Designing a minibinder for a Mycoplasma surface protein

The target is a BspA family leucine-rich repeat surface protein from the Mycoplasma mycoides group.

Target sequence: MAIILKQAIYNADKTECLEIGYFLNSKSEIQIQHMPITIKKVPSALPKEITSLKEAFQANLNKFIDGIQYWDTSNVTDMSFMFNGAQNFNQDISSWKTSKVKNMSFMFSGCRCFNQNISKWDFSRVINISYMFEATNSFKKTYLNLILISYLLEKIERKTL

Starting binder: MSEELLDEAFEKLEELYETKPKPTPEDLREVLRFVESSGDSSEEAKEFIEDLRSLIRAIEKLE

None of these binders has been made or tested, so every structure and binding effect here is a prediction.

What happens with D7K+Y17R+P21Y? In the starting binder, our reference, D7 forms a salt bridge with target K140, Y17 rests on target Y143, L146 and I147, and P21 grazes target S150. (Residues numbered above 100 are always the target's, and the rest the binder's.) Computed binding goes down sharply, and the variant cannot be placed reliably. Lysine facing lysine and arginine on a hydrophobic patch are both plausible causes.

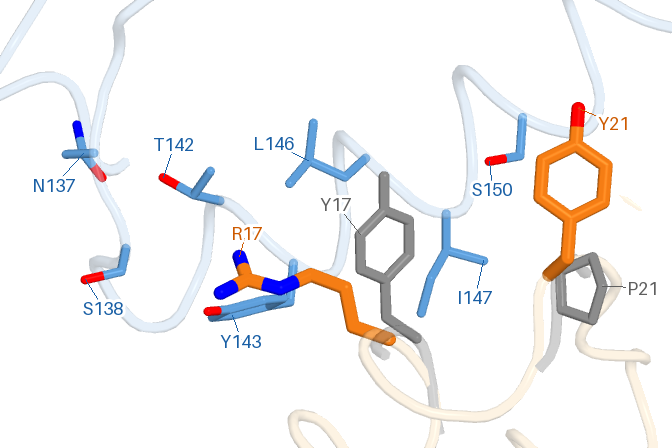
Y17R and P21Y, overlaid on the earlier pose near target Y143, L146, I147 and S150, with old side chains gray, new ones orange and target residues blue. The close-ups each come from a single predicted structure, whose polar contacts are dashed; the text follows the consensus of the predictions, so the two can differ.

How about E18M+I59W, where E18 brushes Y143 and I59 lies against Y151? This variant comes out far behind in the prediction, with no trustworthy binding arrangement. Tryptophan may be too bulky beside Y151, though neither swap is seen alone.

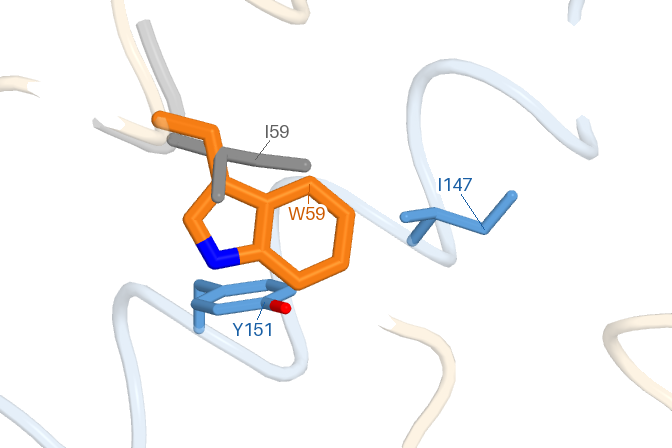
I59W, overlaid on the earlier pose beside target I147 and Y151.

What does E14N+S54G do? E14 leans on Y143, while S54 hydrogen-bonds to S119 and touches K120. The pair is expected to hurt badly. N14 gains a hydrogen bond to Y143, but G54 hardly reaches S119, the E50–K120 salt bridge breaks, and L13 and D51 leave L144. Glycine removes a hydroxyl and tends to loosen helices, which could explain the damage.

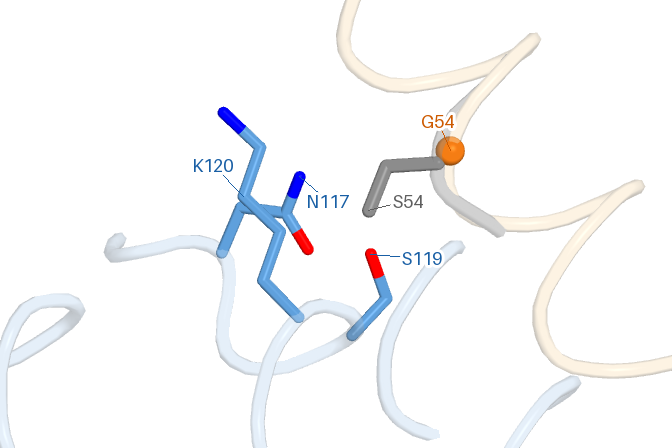
S54G with target N117, S119 and K120.

What if A58, which touches S119 from the binder's third helix, grows through A58Y? Computed binding goes down. The ring reaches L148 and L152, but E50 loses its salt bridge to K120, and D51 abandons N117 and K141 to pair with K120. The added bulk probably shifts the helix.

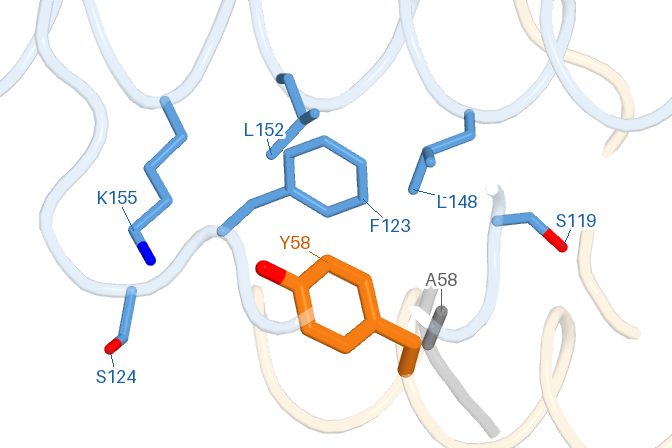
A58Y among target S119, L148, L152 and K155.

Does T24I matter, at a loop residue that only skims Y151? It is computed to be strongly unfavorable, and the model finds no dependable pose. So light a contact cannot explain this; perhaps threonine caps the binder's second helix, as isoleucine cannot.

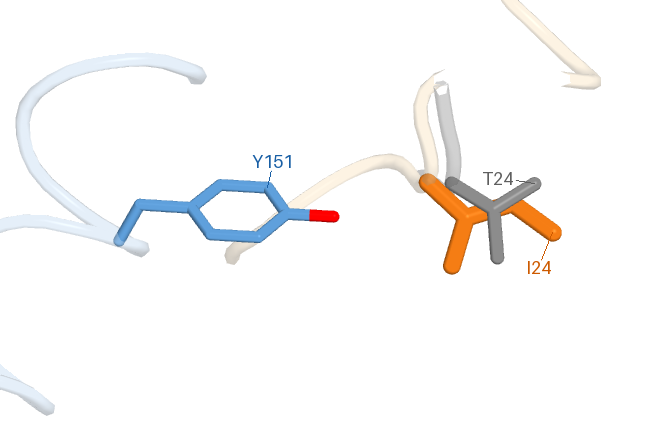
T24I, overlaid on the earlier pose next to target Y151.

What about F10Y, which adds a hydroxyl to the first-helix ring lying against K140? Computed binding goes up, and this variant becomes the reference. Y10 still lies against K140, so the contacts offer no explanation. A ring with a polar tip may suit lysine's hydrocarbon stem and charged end.

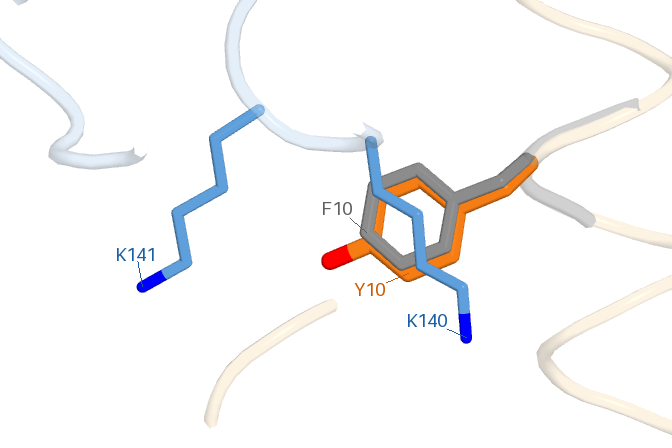
F10Y beside target K140 and K141.

And E63L, at the binder's last residue, which touches Y151? Computed binding holds about level, so the reference stays. Leucine touches the same tyrosine, suggesting that charge matters little here.

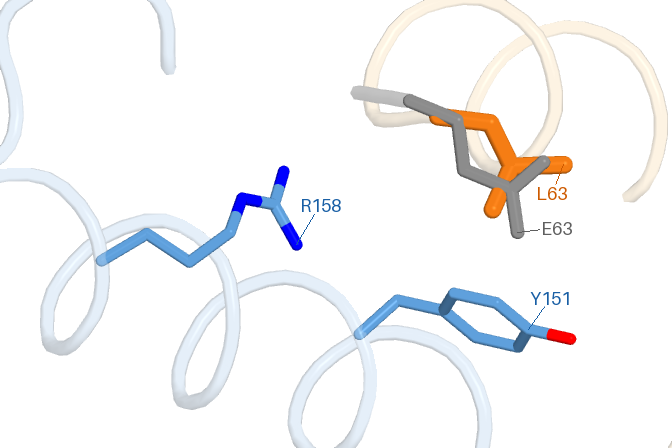
E63L near target Y151 and R158.

What follows from Y17L+L55V? Y17 covers Y143, L146 and I147, and L55 nestles among L144, I147 and L148. The variant falls behind in the prediction. L17 no longer reaches L146, V55 touches only S119 and L144, and L13 slips off L144, although D51 gains a backbone hydrogen bond with N117. Reduced hydrophobic coverage may be responsible, but the swaps cannot be separated.

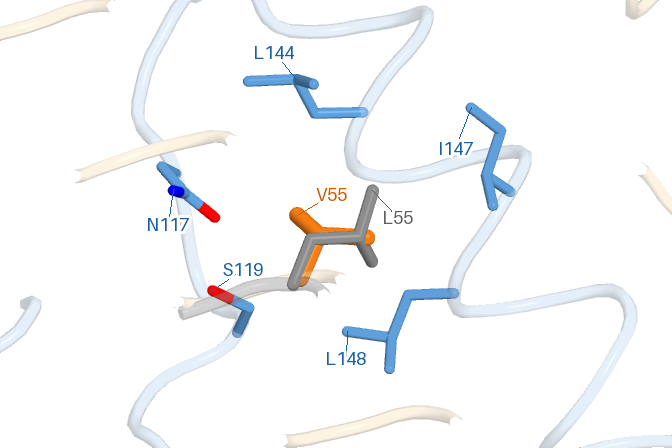
L55V with target N117, S119, L144, I147 and L148.

How does L52I+L55T fare, with L52 just grazing L144 and L55 in that same hydrophobic cluster? It comes out ahead in the prediction and takes over as the reference. I52 settles against L144. T55 keeps L144 and hydrogen-bonds to N117 and, through a backbone bond, to S119. A58 now reaches L148, while D51 gives up L144 and its hydrogen bond to N117. Threonine is about valine's size, so its hydroxyl may be what suits this border between polar loop and hydrophobic helix, though I52 could share the credit.

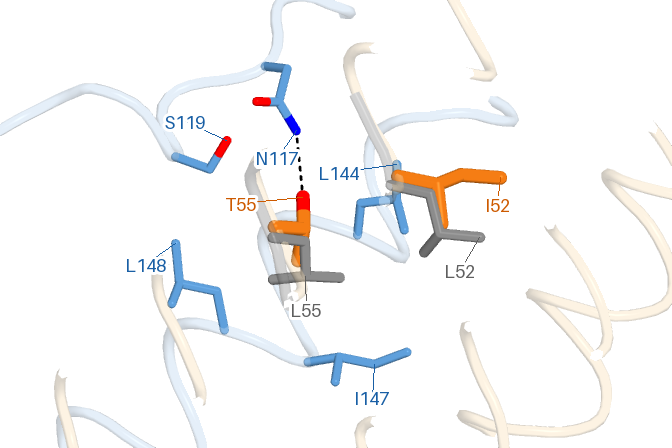
L55T and L52I with target N117, S119, L144, I147 and L148.

What does I52Y do at that contact with L144? It is expected to hurt. Y52 still touches L144, and L13 even gains Y143, so the contacts do not account for the drop. The ring may fit poorly within the binder itself.

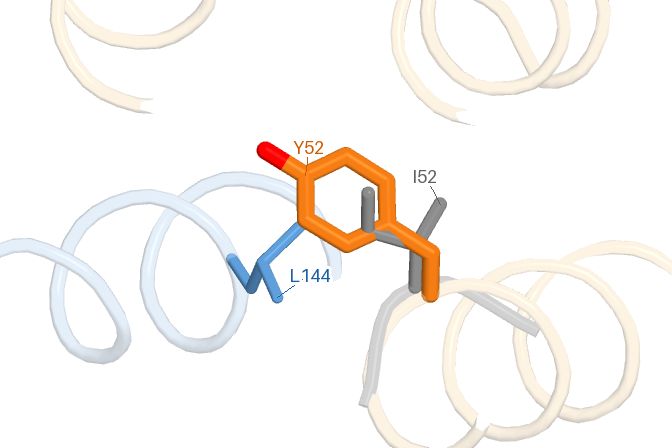
I52Y beside target L144.

Where does P25M+E47D+D51V lead? P25 skims Y151, E47 and D51 both form salt bridges with K141, and D51 also touches N117. Computed binding goes down steeply. M25 remains marginal and D47 keeps its bridge, while V51 touches N117, K141 and L144 but has no charge to offer. That lost pairing is a likely cause, though removing proline from the start of the second helix may also count.

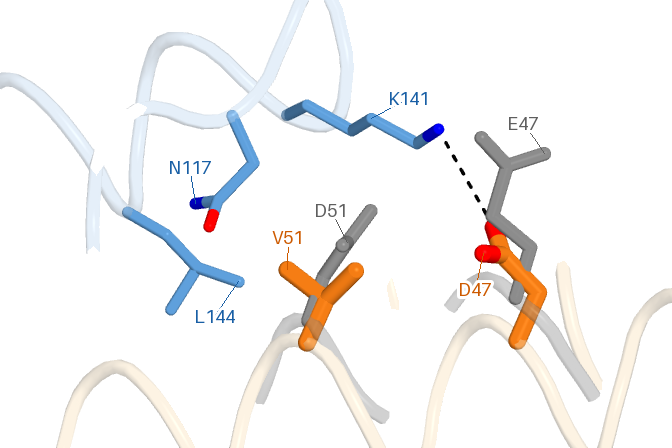
D51V and E47D with target N117, K141 and L144.

What of L13I+E18K+E63L? L13 sits on L144, while E18 and E63 now make only glancing contact with Y143 and Y151, respectively. The combination is computed to be favorable and is carried forward as the reference. I13 spans Y143 and L144, K18 lies along Y143, L63 meets Y151, and Y10 adds K141, although I52 leaves L144. Since E63L alone changed little, closer packing around Y143 is the likelier source of the gain.

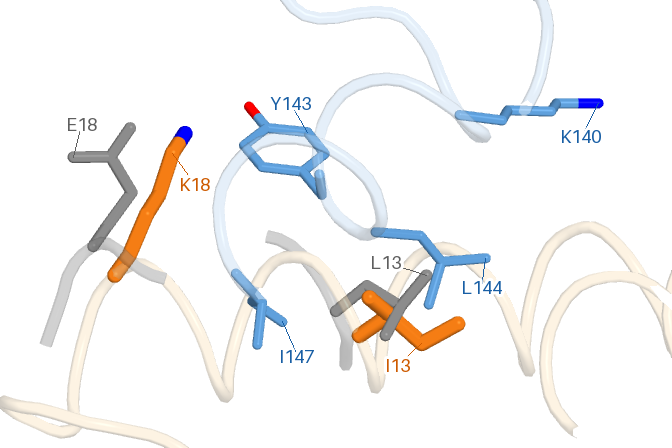
L13I and E18K with target K140, Y143, L144 and I147.

What would Y17H+D51Q do? Y17 covers its usual patch of Y143, L146 and I147, and D51 touches N117 and pairs with K141. The prediction puts this variant behind. H17 keeps the same partners, and both Q51 and I52 reach L144, but K141 loses its salt bridges to positions 51 and 47, and T55 loses its hydrogen bonds to N117 and S119. As with valine, removing the charge at 51 seems costly, though histidine may contribute.

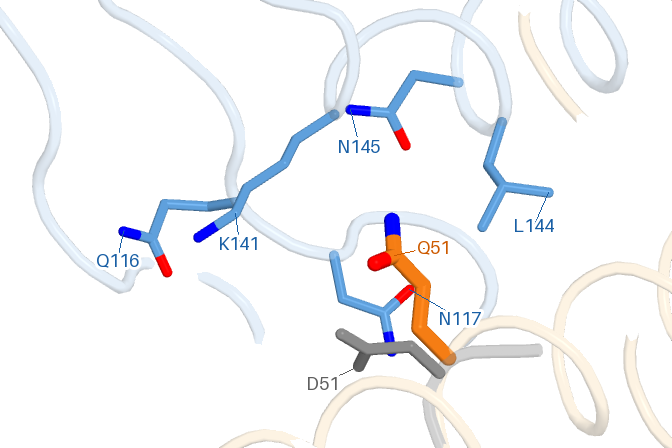
D51Q near target N117, K141, L144 and N145.

How about A45V+I59V, where A45 has no lasting target contact and I59 rests on L148 and Y151? Computed binding barely moves, and the reference is unchanged. V45 stays clear of the target and V59 keeps both partners, so a slightly smaller branched residue appears adequate at 59.

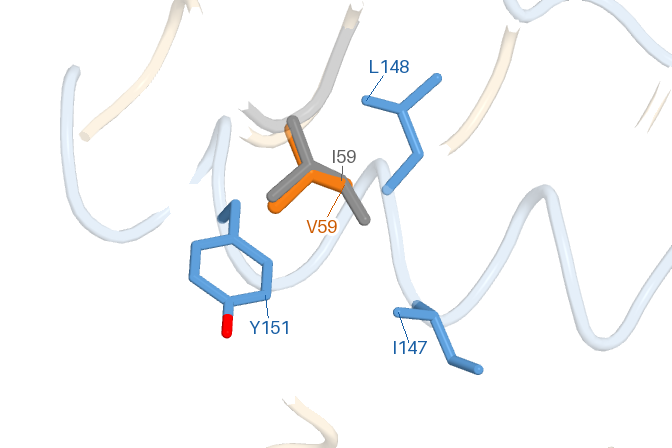
I59V with target I147, L148 and Y151.

What happens with Y10D+I13M+E14F? Y10 lies against K140 and K141, I13 against Y143 and L144, and E14 hydrogen-bonds to Y143. These swaps are expected to hurt greatly. D10 forms a salt bridge with K140, but D7 loses its own. M13 and K18 leave Y143, and F14 touches it without a hydrogen bond. New contacts elsewhere, including F48 with K140, apparently cannot make up for the lost ring at 10 and the looser hold on Y143.

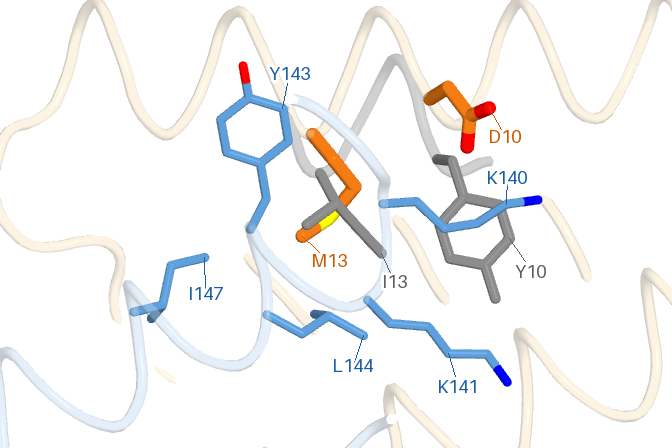
I13M and Y10D with target K140, K141, Y143, L144 and I147.

And I13L+T55L+I59V? I13 touches Y143 and L144, T55 touches L144 and hydrogen-bonds to N117 and S119, and I59 rests on L148 and Y151. Computed binding goes down. L55 regains I147 and L148 but keeps only the backbone bond to S119. L13 and K18 lose Y143, and A58 and V59 lose L148. New hydrogen bonds from P21, K22 and D51 evidently do not compensate. Because I59V was tolerated earlier, the returns to leucine are the likelier cause.

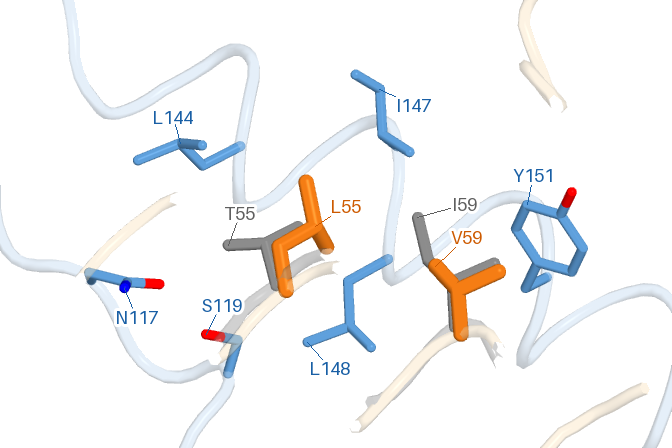
T55L and I59V with target N117, S119, L144, I147, L148 and Y151.

The best design overall carries F10Y+L13I+E18K+L52I+L55T+E63L. It comes out far ahead of the start in the prediction, with a confidently modelled interface.

Final binder: MSEELLDEAYEKIEELYKTKPKPTPEDLREVLRFVESSGDSSEEAKEFIEDIRSTIRAIEKLL

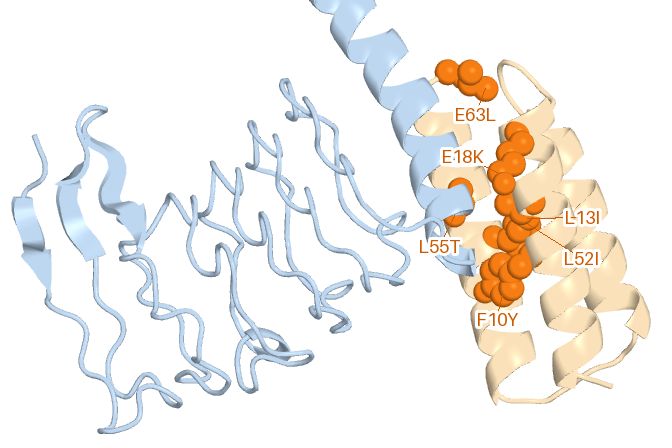
The final complex, with the target pale blue, the binder pale orange and side chains that differ from the start as orange spheres.

So what does this target want? Along its helical face from Y143 to L152, the predictions favor close hydrophobic packing: isoleucine at binder position 13, tyrosine at 17, isoleucine or valine at 59, and the untouched P23 and L62. E14 and K18 complete the hold on Y143. Around target K140, K141 and K120, they favor tyrosine at 10 and acids at 7, 47, 50 and 51, while binder K22 pairs with E154. Beside N117 and S119, they favor small hydroxyl-bearing residues, S54 and T55.

The predictions argue against tyrosine at 52 or 58 and against replacing T24 with isoleucine. Less certainly, because these swaps came with others, they disfavor tryptophan at 59, glycine at 54, positive charge at 7 or 17, and any loss of the ring at 10 or the acid at 51.